Designing a nanobody against a clostridial minor capsid protein

The starting design is a nanobody (VHH) that sits against a helical surface of a minor capsid protein from Clostridia, using mainly its CDR2 and CDR3 loops. All structures and binding effects described here come from computational prediction, not from laboratory measurement.

Target sequence: MIIKVGIHFNTKQLHAKSAVLKQQAQEFVGNELLRKCDPYVPFDTGMLRDSGISHSKPEEGYLLWKTPYAAVQWYAGVSRGLRGKKWALRAWADHGKLILKNARILAKG

Starting binder sequence: QLQLVESGGGLVQAGGSMRLSCAASRNIENMAGGWHRQAPGKQRELVAKILGHFTIYADSVKGRFTISRDNTKNTVYLQMNSLKVEDTAVYYCAAEPTFTDEEYWGQGTQVTVSS

The two are predicted to dock like this:
């Protein structure tokens, strides 16, 4: 069972000086969100975290965790500190404003 | 307050290489570091930026220039390879804190590429 977490940008929020800068800034957001998810992902053997690294395409705005238990952990995972269910949504809620501010710094050239 | 001091500029033959350094007066790990340049009679333009481990480049320098940083020395570098006459400009170091709208600029260093 697969949990897909897509990063959808409102293109009006990233006013880039060029298309090249816009693409680079969008890739930054995907990579940063994936990295910021690490403390929120349920952790036992690290298989769930590692699946996010191996299966995601952050440059396409596409984060994917793929394990036999990813869906159960996403909907019903028990909290241990920051780790628990809906980890990408919680990471975005905590860090998304700063991630977007940094993306704008990159995009404005 | 943050002070930025560029060094490493000078005269170089076309096709040559040069490395610019930008020493910051304090830790800049949580800031975007950057290089801009201004040729005579032209507006200042972006050359490269670095934020964390992420780097971006202007199209005109991509593949020839490499930005990097050493946080232990509070220093941002610009390695310039395969230099062309059109790379002749004053090069400015910049730093942009991620938590404010402040921009800090160095005084600039002249790079001259001769044919």
């Amino acid at each position: 069972m697969i949990i897909k977490v897509g990063i959808h940008f409102n293109t009006k929020q990233l006013h880039a000086k060029s298309a090249v800068l816009k693409q680079q800034a969008q890739e930054f957001v995907g990579n940063e969100l994936l990295r910021k998810c690490d403390p929120y992902v349920p952790f036992d053997t690290g298989m769930l975290r590692d699946s996010g690294i191996s299966h995601s395409k952050p440059e396409e705005g596409y984060l994917l965790w793929k394990t036999p238990y990813a869906a159960v952990q996403w909907y019903a995972g028990v909290s241990r500190g920051l780790r628990g269910k809906k980890w990408a949504l919680r990471a975005w809620a905590d860090h998304g404003k700063l991630i977007l501010k940094n993306a704008r710094i990159l995009a404005k050239g | 307050q943050l002070q930025l001091v560029e060094s490493g500029g000078g005269l170089v033959q076309a096709g040559g290489s040069m490395r610019l350094s930008c020493a910051a007066s304090r830790n800049i790990e949580n800031m975007a570091g950057g290089w801009h340049r201004q040729a005579p009679g032209k507006q200042r333009e972006l050359v490269a930026k670095i934020l964390g481990h992420f780097t971006i480049y202007a199209d005109s320098v991509k593949g020839r220039f490499t930005i990097s940083r050493d946080n232990t020395k509070n220093t941002v570098y610009l390695q310039m390879n395969s230099l062309k006459v059109e790379d002749t400009a004053v090069y400015y170091c910049a730093a942009e804190p991620t938590f404010t709208d402040e921009e800090y600029w160095g005084q600039g260093t002249q790079v001259t590429v001769s044919s």

Residues are numbered sequentially along each chain, not by an antibody scheme. In the binder's CDR2, L51, F54 and I56 gather around target L106 and nearby residues, including L21 and F28, while K49 hydrogen-bonds to the backbone of target I105. In CDR3, E96 and E103 form salt bridges with target K108, T98 touches target N102, and the T100 backbone hydrogen-bonds to target K101. Binder framework residue L46 meets target L21 and G109.

1. Binder F54 rests against target Q24, E27, F28 and L106, while binder P97 grazes target I105. What does F54D+P97I do? Prediction: This mutant is predicted to bind worse than the start, which remains the running best. It cannot be placed reliably on the target. Putting a negative charge near target E27 in place of an aromatic ring is a plausible cause, although the two mutations are not separated.

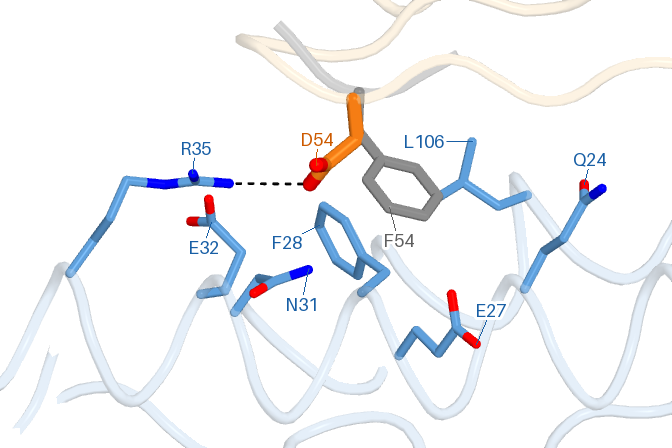
F54D, with the old side chain in gray, the new one in orange, and target residues including E27, F28 and L106 in blue. Here and below, any dashes link polar atoms that lie close in one sampled model; the text goes by what most predictions agree on, which may be fewer bonds.

2. Binder G33, in CDR1, has no consistent contact with the target. How does G33L fare? Prediction: Predicted binding is stronger, and the mutant becomes the running best. The leucine makes no lasting contact either, but binder K49 now leans on target L106. The effect may be indirect, through the binder's own packing.

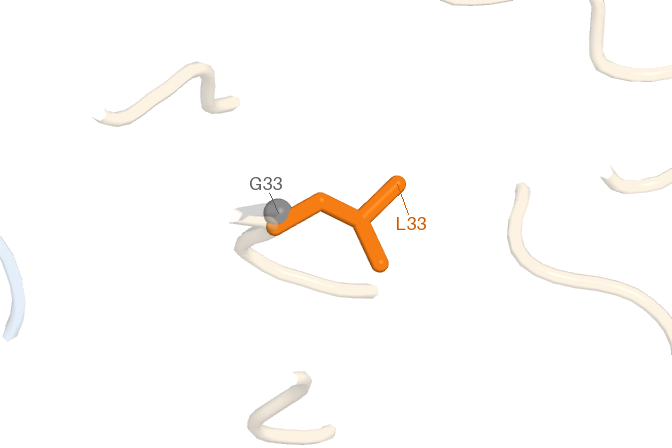
G33L, with no target residue near enough to show.

3. Binder L51 lies against target F28, N102 and L106. What follows from L51E? Prediction: The mutant is predicted to bind far worse and is dropped. No dependable binding arrangement emerges, probably because a carboxylate would have to shed water to enter this largely nonpolar patch.

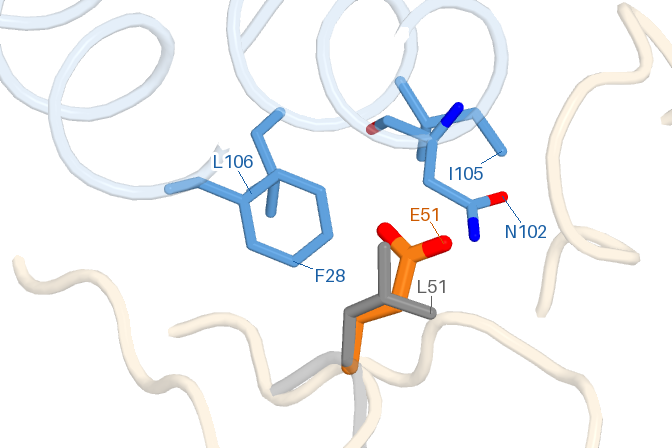
L51E overlaid on the earlier design's pose, beside target F28, N102, I105 and L106.

4. In the running best, binder P97 of CDR3 just brushes target K101. What is the effect of P97N? Prediction: It is predicted to bind better, so P97N is carried forward. The asparagine has no persistent target contact. Binder L46 gains contact with target L21, binder T98 shifts from target N102 to I105, and binder T100 loses its backbone hydrogen bond to target K101. Removing the proline may let the loop settle differently.

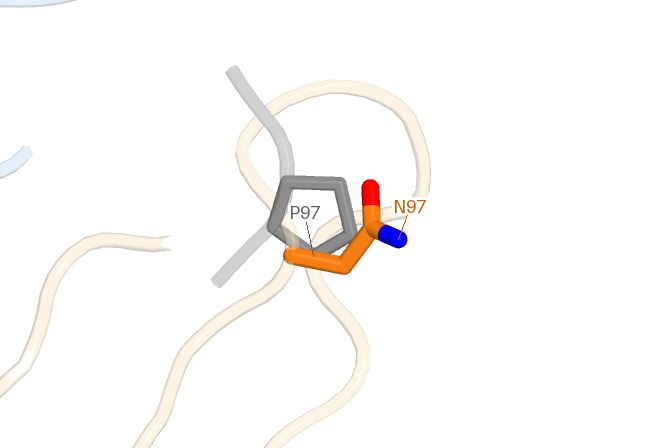
P97N, with no target residue within drawing range.

5. Binder K49 hydrogen-bonds to the backbone of target I105 and G109 and touches L106, while binder F99 skims target K101. How does K49T+F99E compare? Prediction: Predicted binding is far weaker, and neither mutation is kept. The mutant's placement is uncertain. Threonine is probably too short to make the lysine's hydrogen bonds, though F99E may also contribute.

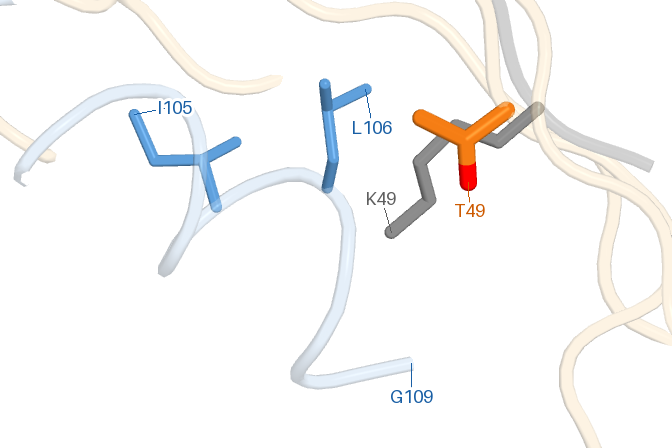
K49T beside target I105, L106 and G109.

6. Binder I56, in CDR2, contacts target Q24 and L106. What happens with I56V? Prediction: Predicted binding is about the same, and the running best stands. Valine keeps both contacts and also meets target L21, suggesting that either branched, nonpolar side chain suits this spot.

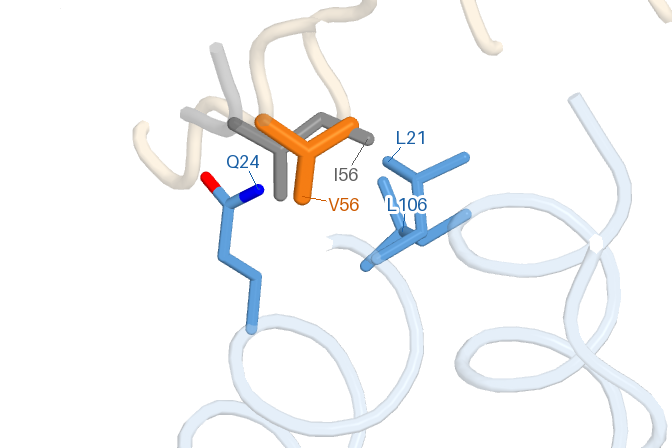
I56V beside target L21, Q24 and L106.

7. Binder E29, in CDR1, has no regular target contact, and binder T55, in CDR2, only grazes target Q24. What does E29D+T55P bring? Prediction: The pair is predicted to bind better and joins the running best. Contacts at both positions are unchanged, while binder L51 gains target I105 and binder F54 loses target L106. Proline may restrain CDR2 in a useful shape, but the contacts do not establish a cause.

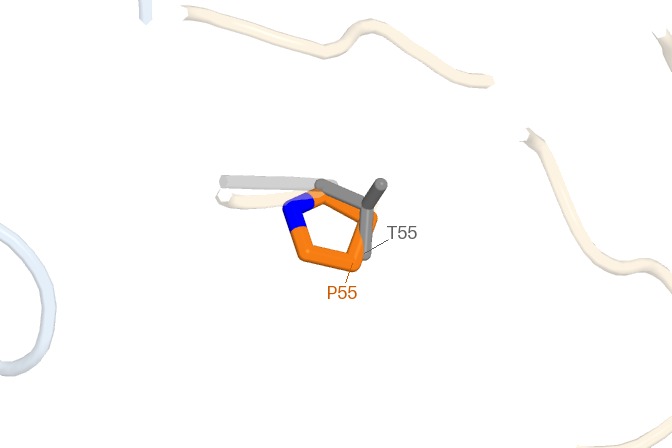
T55P, with no target residue close enough to appear.

8. Binder A32, in CDR1, lightly touches target I105. Binder T98 rests on that same residue and hydrogen-bonds through its backbone to target K101. How does A32Y+T98K fare? Prediction: This mutant is predicted to bind far worse and is set aside. It has no well-defined position on the target. Tyrosine could crowd the interface, the new lysine could repel target K101, or both.

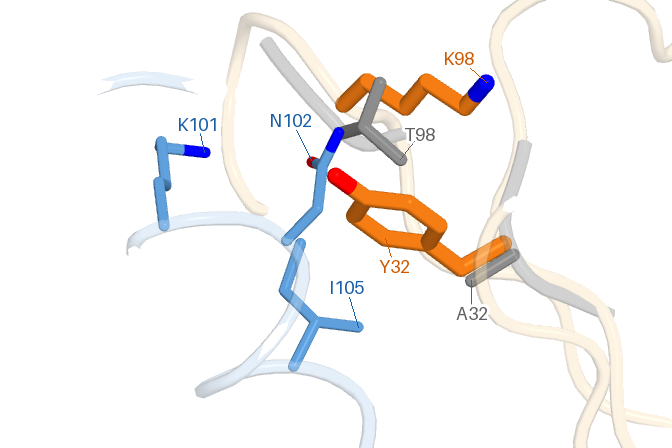
A32Y+T98K overlaid on the earlier design's pose, beside target K101, N102 and I105.

9. Binder F54 now lies against target E27 and F28. What does F54L do? Prediction: Predicted binding is much weaker, so phenylalanine stays. The complex cannot be modelled with confidence. Since leucine is also nonpolar, the size and flat shape of the ring seem to matter.

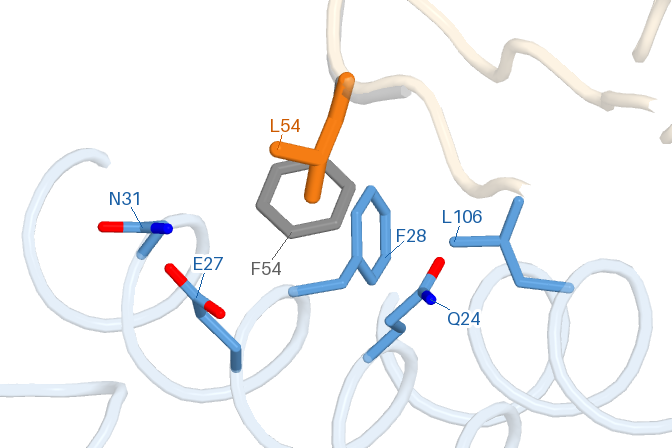
F54L among target Q24, E27, F28, N31 and L106.

10. Binder I56 touches target Q24 and L106, and binder D101, in CDR3, forms a salt bridge with target K101. What comes of I56V+D101L? Prediction: The mutant is predicted to bind better and becomes the running best. Valine again adds target L21. The salt bridge is gone, but binder L101 and K49 both gain contact with target I105. Because I56V alone made little difference in an earlier design, D101L probably supplies the gain, perhaps by covering nonpolar surface.

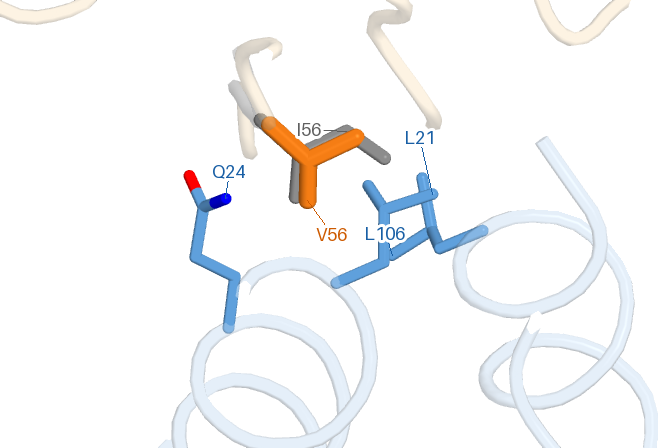
I56V with target L21, Q24 and L106.

11. Binder T98 still touches target I105 and makes a backbone hydrogen bond to target K101. How does T98L compare? Prediction: Predicted binding is essentially unchanged, and threonine is retained. Leucine loses the I105 contact but preserves the hydrogen bond, which suggests that the backbone matters more here than the threonine side chain.

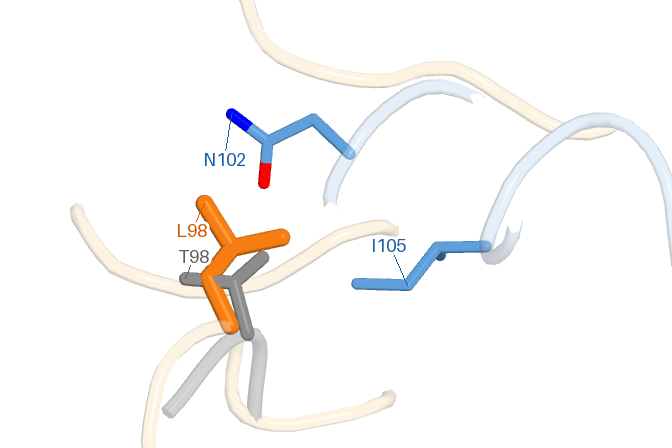
T98L beside target N102 and I105.

12. Binder L51 now nestles among target F28, N102, I105 and L106. What happens with L51F? Prediction: It is predicted to bind worse and is not adopted. Phenylalanine keeps these contacts except I105, and a backbone hydrogen bond from binder F99 to target K101 disappears. The larger ring may nudge the binder out of its close fit.

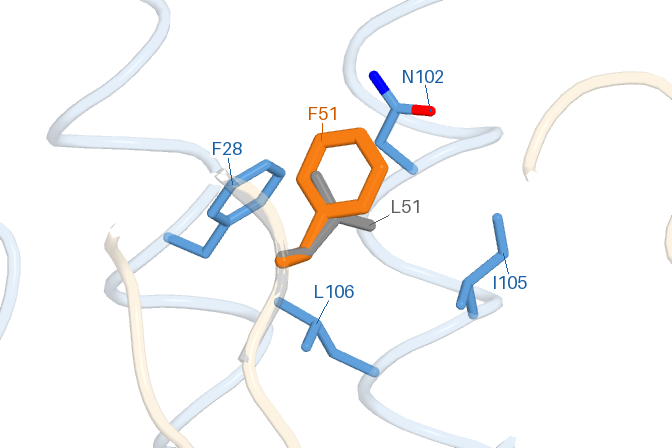
L51F among target F28, N102, I105 and L106.

13. Binder D29 makes no sustained contact with the target. What does the reversal D29E do? Prediction: There is no appreciable change in predicted binding, and D29 stays. Glutamate does not engage the target either. This points to T55P as the likely source of the gain in mutant 7.

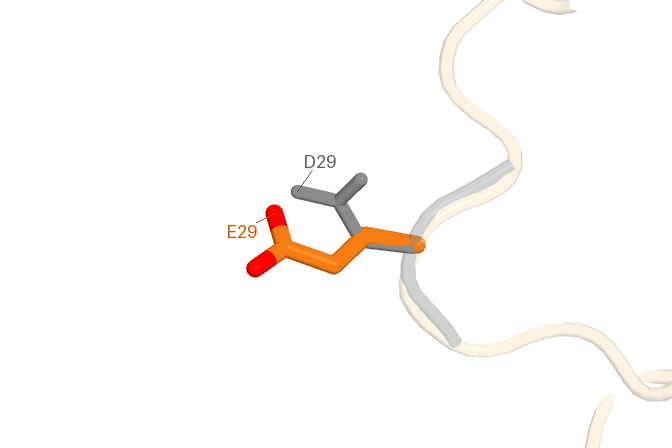
D29E, with no target residue near enough to draw.

14. In the running best, binder F54 contacts target E27, F28 and L106. What is the effect of F54Y? Prediction: Predicted binding is weaker, so the mutation is left out. Tyrosine still touches target F28 and hydrogen-bonds to its backbone, but loses E27 and L106. Accommodating the hydroxyl may shift the ring at a cost the new bond does not repay.

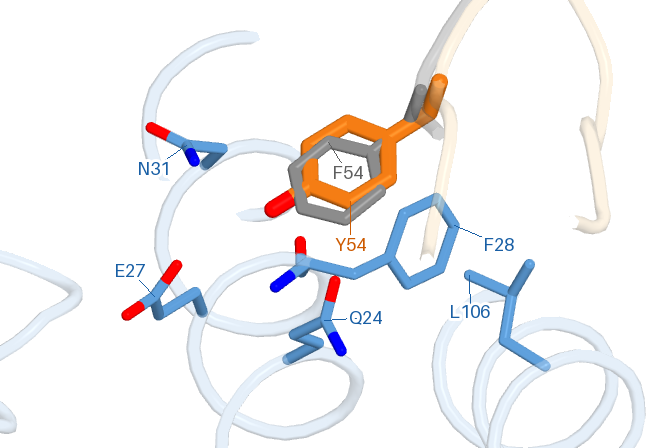
F54Y among target Q24, E27, F28, N31 and L106.

15. Binder V56 sits against target L21, Q24 and L106. How does V56T fare? Prediction: The mutant is predicted to bind worse, and valine remains. Threonine keeps target Q24 and L106 but loses L21. It is close to valine in shape, so the likely problem is a polar hydroxyl near the target's leucines.

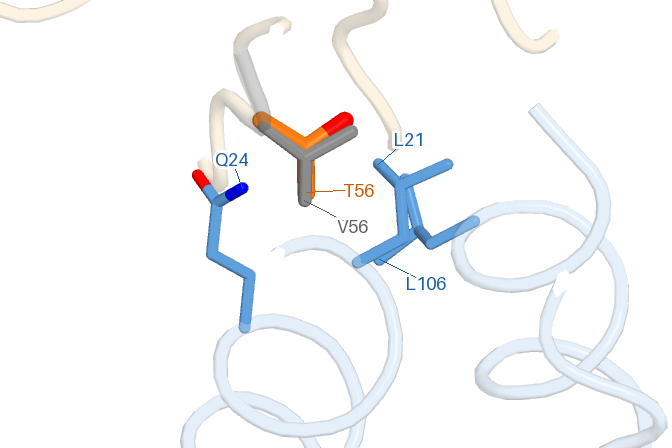
V56T beside target L21, Q24 and L106.

16. Binder Y57, in CDR2, makes a backbone hydrogen bond to target Q24. Binder E96 touches target I105 and forms a salt bridge with target K108. What follows from Y57S+E96M? Prediction: Predicted binding is far weaker, and the running best holds. Serine preserves the backbone bond. Methionine touches target I105 and K108 without the salt bridge, and binder K49 no longer packs against I105. The lost charge pair is a likely cause, though removing the tyrosine ring may matter too.

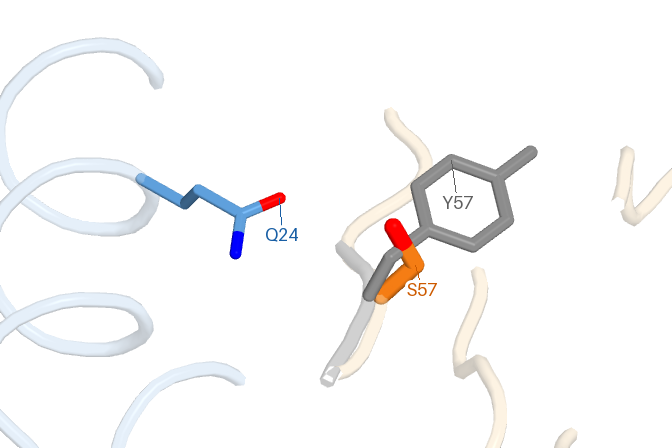
Y57S beside target Q24.

17. Binder L51 contacts target F28, N102, I105 and L106, and the backbone of binder Y57 bonds to target Q24. What does L51W+Y57L do? Prediction: The pair is predicted to bind far worse and is discarded. No trustworthy placement is found. Tryptophan may be too bulky, in line with L51F, but a contribution from Y57L cannot be excluded.

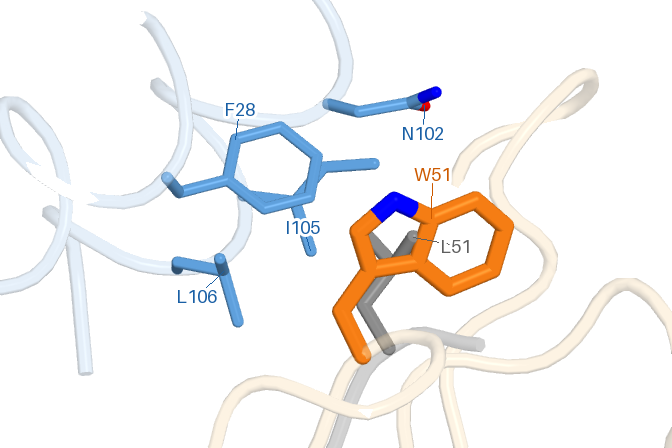
L51W among target F28, N102, I105 and L106.

18. Binder P55 brushes target Q24, and the backbone of binder F99 hydrogen-bonds to target K101. How does P55E+F99Q compare? Prediction: Predicted binding is much weaker, and neither mutation is carried forward. Both interactions survive and binder F54 gains target Q24, so the contacts do not explain the result. Losing the proline's rigidity or the phenylalanine's packing within the binder could be responsible.

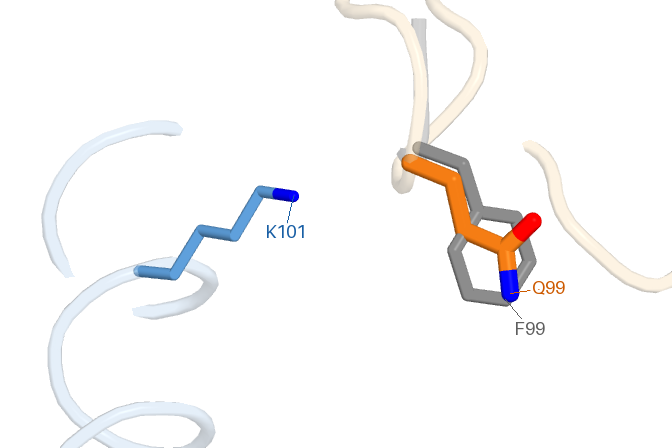
F99Q beside target K101.

The overall best is mutant 10, which carries E29D+G33L+T55P+I56V+P97N+D101L. It is predicted to bind far better than the start, and its interface is modelled with confidence.

Final binder sequence: QLQLVESGGGLVQAGGSMRLSCAASRNIDNMALGWHRQAPGKQRELVAKILGHFPVYADSVKGRFTISRDNTKNTVYLQMNSLKVEDTAVYYCAAENTFTLEEYWGQGTQVTVSS

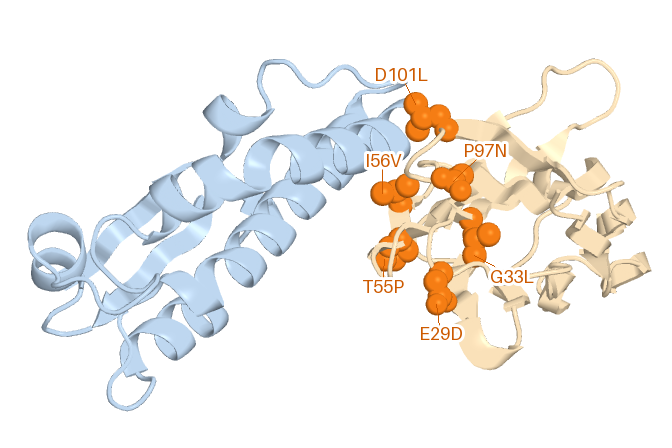
The whole final complex, with the target in pale blue, the binder in pale orange, and side chains that differ from the start as orange spheres.

Against this target, the predictions favor closely fitted nonpolar side chains over target L21, F28, I105 and L106. In the binder's CDR2, that means leucine at 51, phenylalanine at 54, and valine or isoleucine at 56. In CDR3, a leucine at 101 that covers target I105 appears preferable to a salt-bridging aspartate. Binder framework residues L46 and D59 extend the interface, although neither is varied.

The favored design also keeps its polar anchors: binder K49 reaching the backbone of target I105, and binder E96 pairing with target K108. Both are tested only in double mutants. The backbone of binder Y57 bonds to target Q24, and those of binder T98 and F99 to target K101. With little or no target contact, binder L33, N97 and probably P55 also help, perhaps by shaping the loops.

The predictions disfavor a negative charge or an aromatic ring at binder position 51, leucine or tyrosine at 54, and threonine at 56. Less certainly, they argue against aspartate at 54, tyrosine at 32 combined with lysine at 98, and replacing K49, P55, E96 or F99.